# Side-chain substitutions in a nanobody modelled against ribosomal protein S24e

Target, 30S ribosomal protein S24e from Candidatus Pacearchaeota: MKIQKDFKNDLLGRREIEGFMEHTENPGKEGAKKAVVDFLKVDGNLVVIKRVVGNFGSNVFYVEAYVYDNEDAMKKVEPKPKEKKK

Starting nanobody (VHH): QVQLVESGGGLVQTGGSLRLSCAASGRTDNILEMGWFRQAPGKEREFVSSIGWSSGSTFYANSVKGRFTISRDNAKNTVYLQMNSLKAEDTAVYYCAALVARFSGGRFRGFEYYWGQGTQVTVSS

The site was a strand surface formed by target Phe20, Val53, Val60, Phe61 and Tyr62, bordered by Glu22 and by the loop from Gly54 to Asn59. The nanobody's CDR1 and CDR3 lay across the hydrophobic residues, while CDR2 reached target Glu22, Thr24 and Asn59. Residues are numbered sequentially along each chain, not by an antibody scheme.

All structures and binding outcomes here were computed, and none was measured. Each design carried binder substitutions and was compared with the parent sequence, meaning the best one up to that point.

## CDR2 and the CDR3 aromatics

The design p.Ser57Gly + p.Phe108Tyr scored below the starting sequence and could not be placed reliably on the target. Binder Ser57 had hydrogen-bonded to target Glu22, and binder Phe108 had rested on target Phe20, Val53 and Tyr62. Removing a hydroxyl from the polar contact or adding one at the hydrophobic contact could each have been costly.

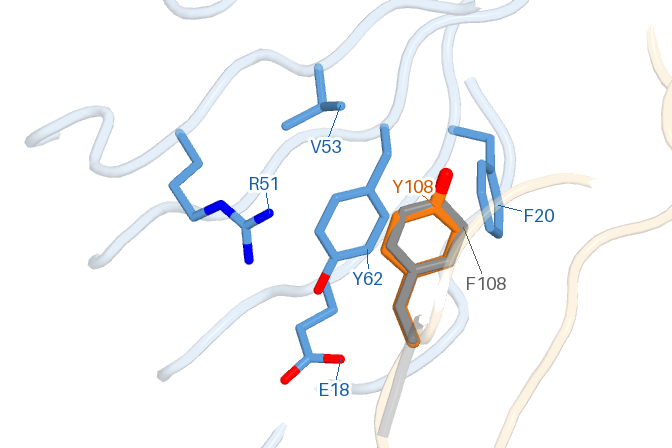
Binder p.Phe108Tyr near target Phe20, Val53 and Tyr62, with the old side chain gray, the new one orange and target residues blue. Here and below, any dashes link polar atoms that lie close in one sampled model; the text follows the consensus of the predictions, so the two can differ.

Predicted binding was also weaker with p.Gly52Glu + p.Phe103Leu + p.Gly106Arg, whose pose was uncertain. Binder Gly52 had grazed target Glu22, and binder Gly106 target Lys5, so both new charges may have faced like charges. Leucine also removed the ring that had met target Gln4 and Phe20.

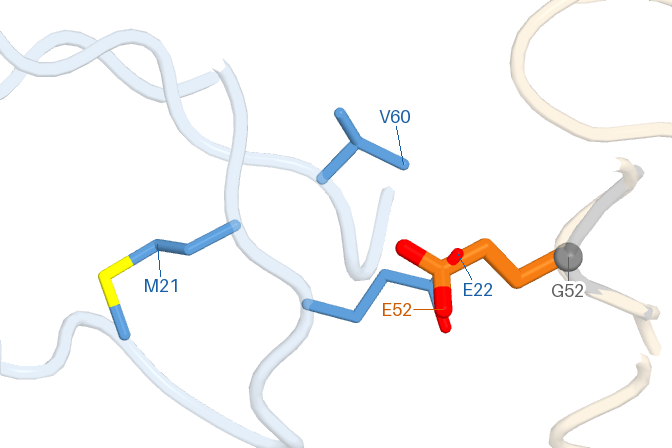
Binder p.Gly52Glu, laid onto the parent's pose, near target Met21, Glu22 and Val60.

The pair p.Ser57Arg + p.Phe103Tyr was predicted to stabilize the complex and became the parent sequence. Binder Arg57 lay along target Glu22 and hydrogen-bonded to its backbone, placing a positive side chain beside an acidic one. Binder Tyr103 only brushed target Gln4 and Phe20, and binder Glu33 lost a hydrogen bond to target Asn59. Arginine was the more plausible source of the gain, though it was not tested alone.

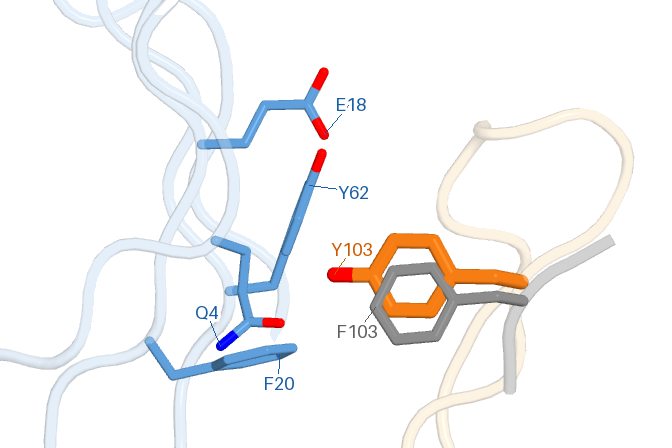
Binder p.Phe103Tyr near target Gln4, Phe20 and Tyr62.

## The central strands and the Asn59 edge

In CDR1, p.Leu32Ile + p.Glu33Lys was computed to be strongly unfavorable, with no dependable pose. Binder Leu32 had covered target Phe20 and Val60, while binder Glu33 had hydrogen-bonded to target Ser58 and the Asn59 backbone. Lysine cannot accept hydrogen bonds as a carboxylate does, and isoleucine's branching may have altered the fit.

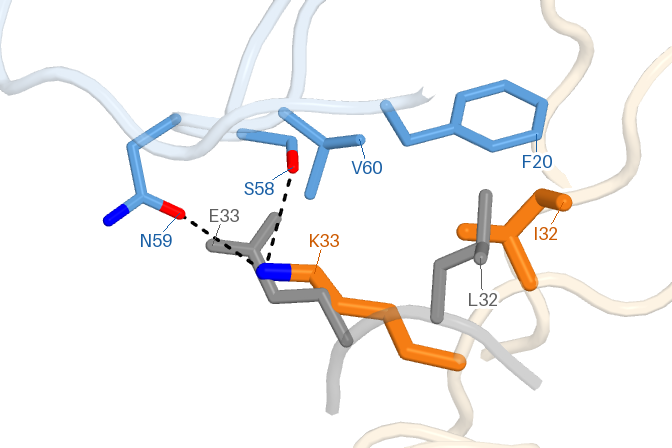
Binder p.Leu32Ile + p.Glu33Lys near target Phe20, Ser58, Asn59 and Val60.

The CDR3 design p.Phe111Ile + p.Tyr113His scored far below the parent sequence, and its contacts could not be established. Binder Phe111 had spanned target Phe20, Gly54, Asn55 and Val60 through Tyr62. Binder Tyr113 had hydrogen-bonded to the backbone of target Gly57 and Ser58. The shorter replacements may have fallen short of these partners.

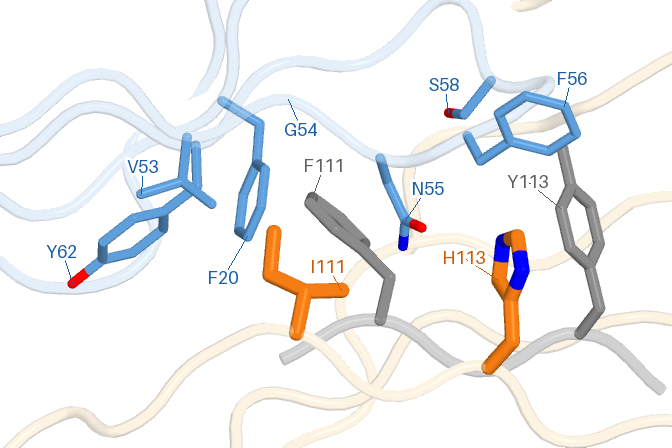
Binder p.Phe111Ile + p.Tyr113His near target Phe20, Asn55, Ser58 and Tyr62.

With p.Ser54Gln + p.Phe59Asn, the nanobody was predicted to bind worse and found no well-defined position. Binder Ser54 had only skimmed target Lys2, whereas binder Phe59 had leaned on target Thr24 and Asn59. Trading that ring for a small amide probably sacrificed packing, although glutamine may have contributed.

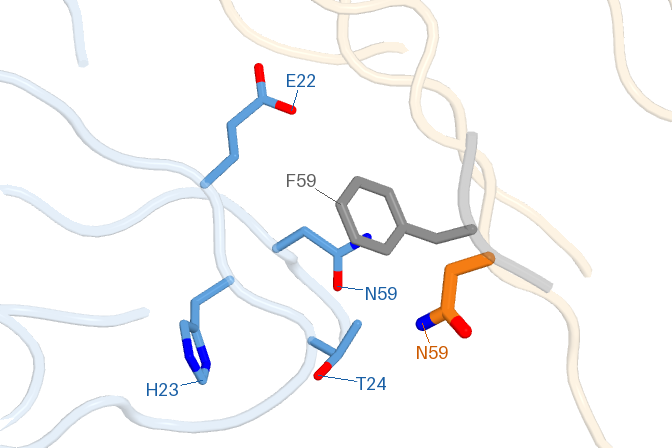
Binder p.Phe59Asn near target Glu22, Thr24 and Asn59.

The combination p.Ser50Asp + p.Phe108His was predicted to destabilize the complex severely, leaving the pose unresolved. Aspartate put a charge where binder Ser50 had hydrogen-bonded to target Asn59. Histidine offered a smaller, more polar ring to target Phe20, Val53 and Tyr62, probably a poor match for that hydrophobic patch.

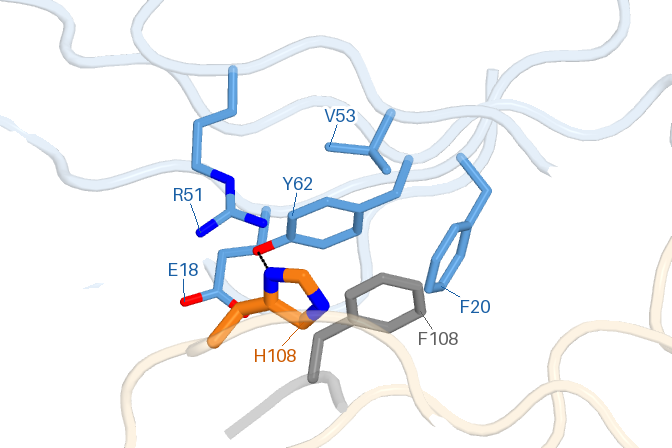
Binder p.Phe108His near target Phe20, Val53 and Tyr62.

## The target's N-terminus and Glu22

The design p.Ser54Met + p.Tyr103Phe + p.Glu112Pro scored far above the parent sequence and replaced it. Binder Met54 reached target Met1, Phe20 and Glu22, where the short serine had made little contact. The restored Phe103 settled against target Gln4, Phe20 and Tyr62. Binder Pro112, unlike the glutamate, lightly touched target Asn55 and may have stiffened CDR3.

Elsewhere, binder framework residue Phe37 met target Phe56, binder Phe111 gained a backbone hydrogen bond to target Asn55, and binder Glu33 switched a hydrogen bond from target Ser58 to Asn59. Binder Arg57 and Tyr113 lost their bonds to the backbones of target Glu22 and Gly57, respectively. Broader hydrophobic contact was a likely benefit, but no one substitution could be credited.

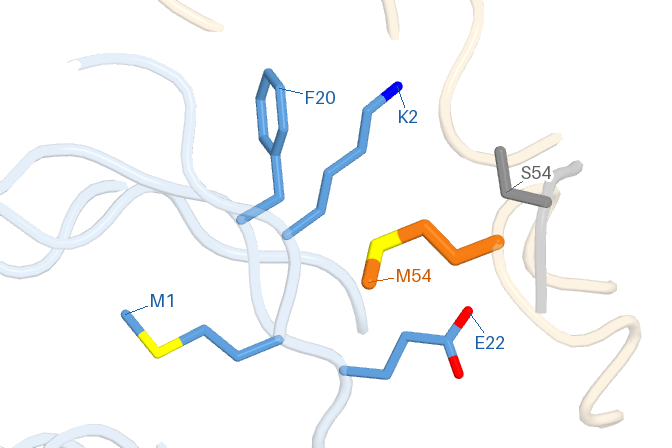
Binder p.Ser54Met near target Met1, Lys2, Phe20 and Glu22.

On its own, p.Arg57Val made predicted binding much weaker. Binder Arg57 had by then only grazed target Glu22 and Thr24, and valine still grazed Glu22, so direct contacts explained little. Lost electrostatic attraction or a shifted pose was possible, since binder Glu33, Phe37 and Phe111 lost packing with target Asn59, Phe56 and Phe20, respectively.

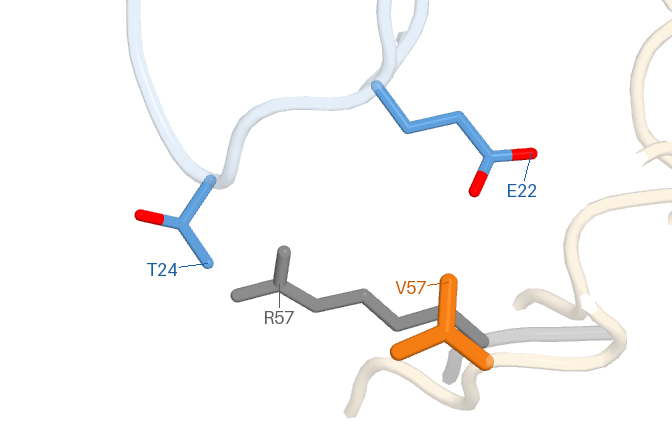
Binder p.Arg57Val near target Glu22 and Thr24.

## The hydrophobic center and the Gly54–Asn59 loop

The single substitution p.Phe111Met was computed to be favorable and was carried into the parent sequence. Binder Met111 kept the contacts with target Gly54 and Phe61 and the backbone hydrogen bond to Asn55, but gave up Phe20, Val60 and Tyr62. This narrower footprint did not explain the gain. A flexible, nonpolar chain may simply have fitted with less strain.

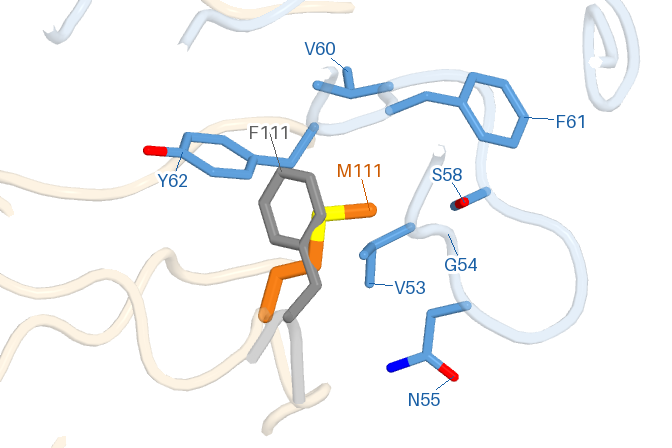
Binder p.Phe111Met near target Gly54, Asn55, Val60, Phe61 and Tyr62.

The design p.Leu32Arg + p.Met111Gln was predicted to bind much worse and yielded no trustworthy pose. It brought a charge to where binder Leu32 had met target Phe20 and Val60, and an amide to where binder Met111 had met target Gly54 and Phe61. Burying either polar group there would probably have been costly.

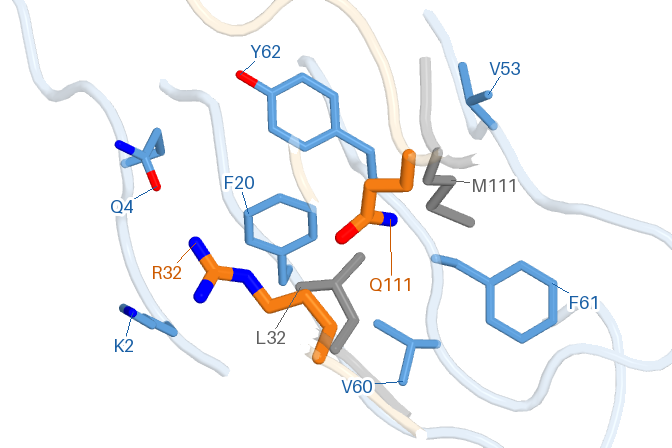
Binder p.Leu32Arg + p.Met111Gln, laid onto the parent's pose, near target Phe20, Val60 and Phe61.

The pair p.Arg57Pro + p.Leu99Asn scored far below the parent sequence. Binder Pro57 pressed against target Glu22 but lacked arginine's charge. Binder Asn99 hydrogen-bonded to target Ser58, replacing leucine's packing against Asn55 and Ser58. Binder Phe37 and Tyr113 both lost their packing on target Phe56, and binder Glu33 traded a hydrogen bond with target Asn59 for one with Ser58. The new polar contacts apparently did not compensate.

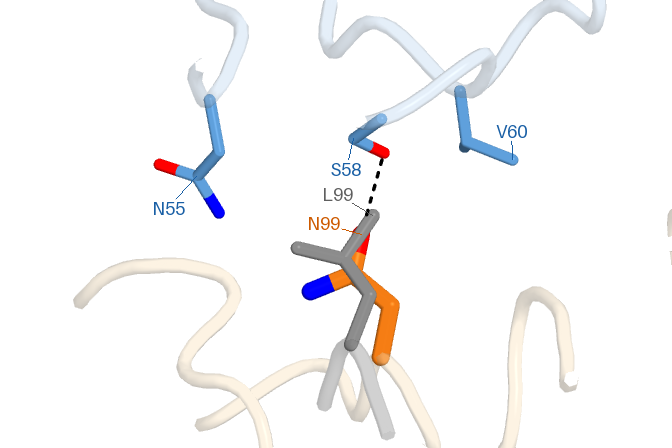
Binder p.Leu99Asn near target Asn55, Ser58 and Val60.

A large destabilization was predicted for p.Ser55Ala + p.Phe59Leu + p.Gly106Asn. Binder Ala55 bonded to target Glu22 through its backbone, having lost serine's hydroxyl. Binder Leu59 left target Thr24 and scarcely reached Asn59, while binder Asn106 gained a backbone hydrogen bond to target Lys5. Binder Phe37 also parted from target Phe56 and Gly57, suggesting a looser hold on the loop.

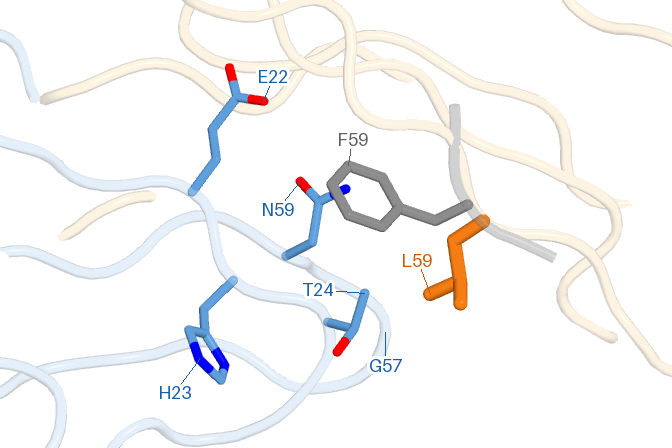
Binder p.Phe59Leu near target Glu22, Thr24 and Asn59.

Predicted binding was much weaker with p.Tyr113Gly alone. Binder Tyr113 had lain against target Asn55 and Phe56 and hydrogen-bonded to the backbone of Phe56 and Ser58. Glycine kept only a faint contact with Asn55, and binder Phe37 lost target Phe56. The tyrosine therefore appeared to anchor this loop through both ring and hydroxyl.

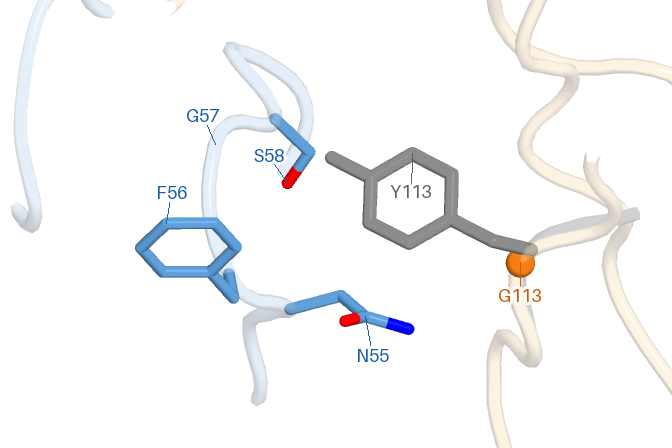
Binder p.Tyr113Gly near target Asn55, Phe56, Gly57 and Ser58.

The design p.Ser50Ala + p.Phe108Met was computed to be highly unfavorable. Without a hydroxyl, binder Ala50 lost the hydrogen bond to target Asn59. Binder Met108 retained target Tyr62 but not Phe20 or Val53, suggesting that a nonpolar chain could not cover this patch as the flat ring had. Either loss could have dominated.

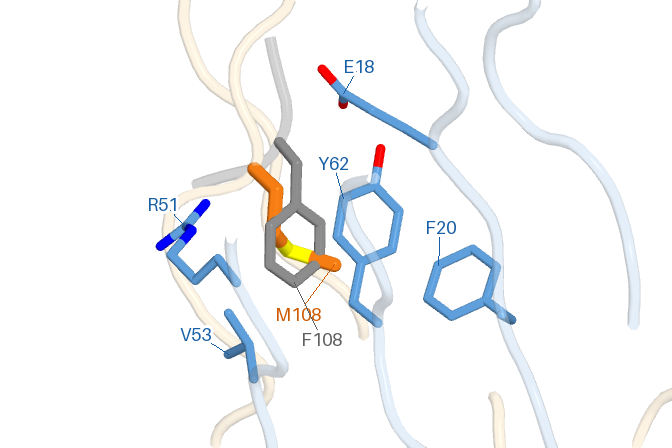
Binder p.Phe108Met near target Phe20, Val53 and Tyr62.

Tested singly, p.Tyr113His scored below the parent sequence, though by less than glycine had. Binder His113 made only glancing contact with target Asn55 through Ser58 and formed none of tyrosine's hydrogen bonds. The smaller ring probably preserved some shape but lacked the reach to bond to the loop backbone.

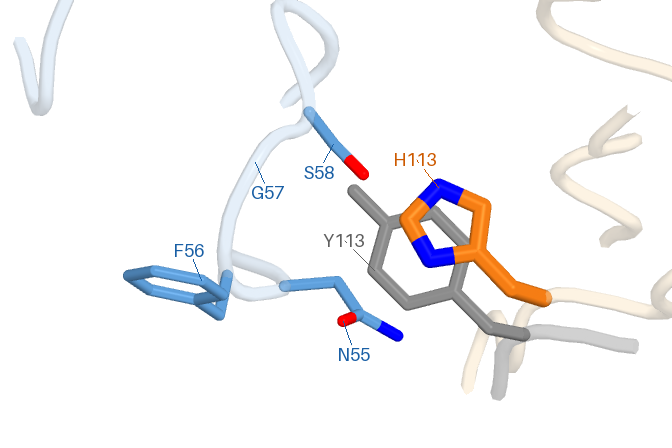
Binder p.Tyr113His near target Asn55, Phe56, Gly57 and Ser58.

## The surface around Phe20

The design p.Phe103Val + p.Phe108Val + p.Met111Lys was predicted to bind far worse, and no reliable pose emerged. The valines removed binder rings that had covered target Gln4, Phe20, Val53 and Tyr62. Lysine placed a charge where methionine had met target Gly54 and Phe61. Together they probably dismantled much of the hydrophobic contact.

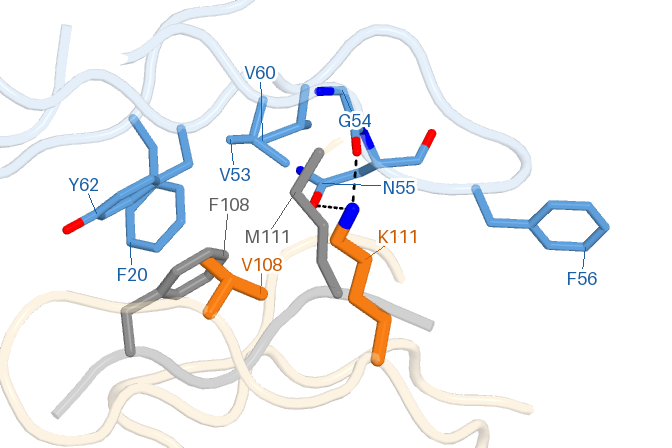
Binder p.Phe108Val + p.Met111Lys near target Phe20, Val53, Gly54 and Tyr62.

Predicted binding was also far weaker for p.Glu33Val + p.Met54Ser + p.Ser104Asp. Binder Val33 kept target Val60 but lost glutamate's hydrogen bonds to Asn59, and binder Ser50 lost its bond to that residue too. Binder Ser54 merely brushed target Lys2, whereas methionine had covered Met1, Lys2, Phe20 and Glu22. Binder position 104 made no lasting contact in either form, so the other substitutions were likelier causes.

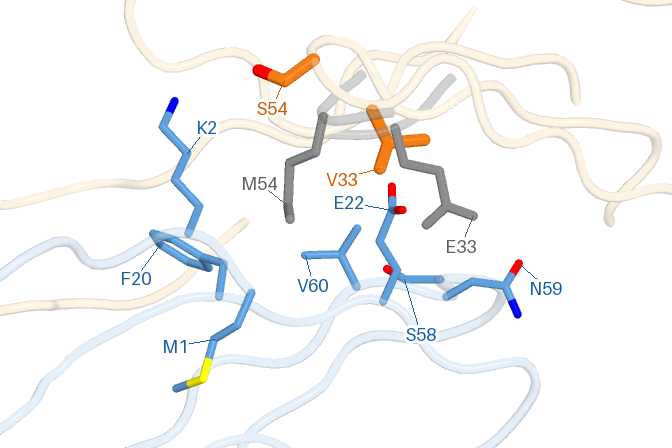
Binder p.Glu33Val + p.Met54Ser near target Met1, Phe20, Glu22 and Asn59.

By itself, p.Phe108Tyr was predicted to destabilize the complex. Binder Tyr108 still met target Phe20 and Tyr62 but lost Val53, and its hydroxyl gained no hydrogen bond. Binder Met54 made additional contacts with target Met21, Glu22 and Val60, yet these did not offset the change. Even a small polar addition seemed ill-suited to this position.

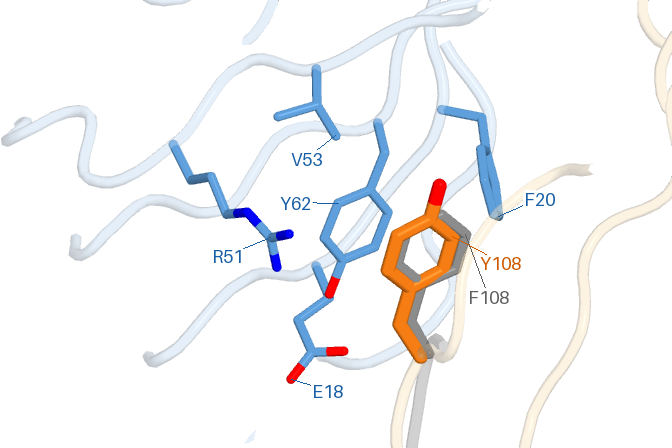
Binder p.Phe108Tyr near target Phe20, Arg51, Val53 and Tyr62.

## The resulting complex

The best design carried p.Ser54Met + p.Ser57Arg + p.Phe111Met + p.Glu112Pro. It scored far above the starting nanobody, although its modelled interface was only moderately confident.

Its sequence: QVQLVESGGGLVQTGGSLRLSCAASGRTDNILEMGWFRQAPGKEREFVSSIGWMSGRTFYANSVKGRFTISRDNAKNTVYLQMNSLKAEDTAVYYCAALVARFSGGRFRGMPYYWGQGTQVTVSS

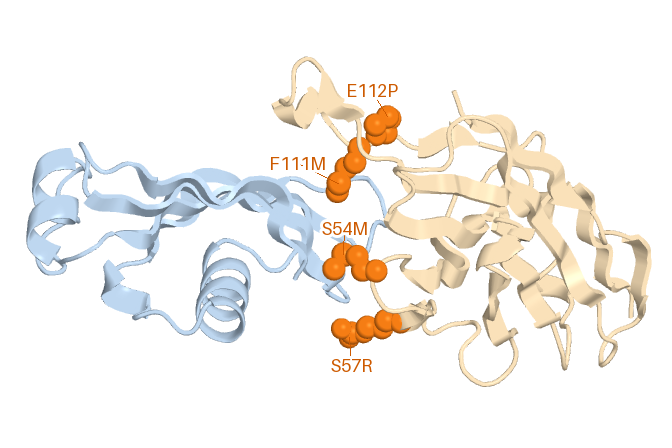
The whole final complex, with the target pale blue, the binder pale orange and side chains that differ from the start as orange spheres.

## What the predictions favored at this site

The predictions favored nonpolar cover over target Phe20 and its neighbors, supplied by binder Leu32, Met54, Ala101, Phe103 and Phe108. At binder position 108, phenylalanine outscored tyrosine directly, and designs containing histidine, methionine or valine also fell. At binder position 111, beside target Gly54 and Phe61, flexible methionine was preferred to phenylalanine.

On the target loop, the predictions favored binder Tyr113, long enough to bond to the backbone, with binder Phe37 and Leu99 packing nearby. Target Asn59 was best served by hydrogen bonds from binder Glu33 and Ser50 and by the ring of binder Phe59. Beside target Glu22, binder Ser55 supplied a hydroxyl, and arginine at position 57 was much preferred to valine despite little direct contact.

The evidence was firmest at binder positions 57, 108, 111 and 113, which were each changed alone. The other preferences, including Pro112, rested on combined substitutions or modelled contacts. Overall, the predictions argued against polar or charged groups over the hydrophobic center, smaller replacements for the rings at binder positions 59, 103, 108 and 113, and removal of the hydrogen-bonding partners of target Asn59.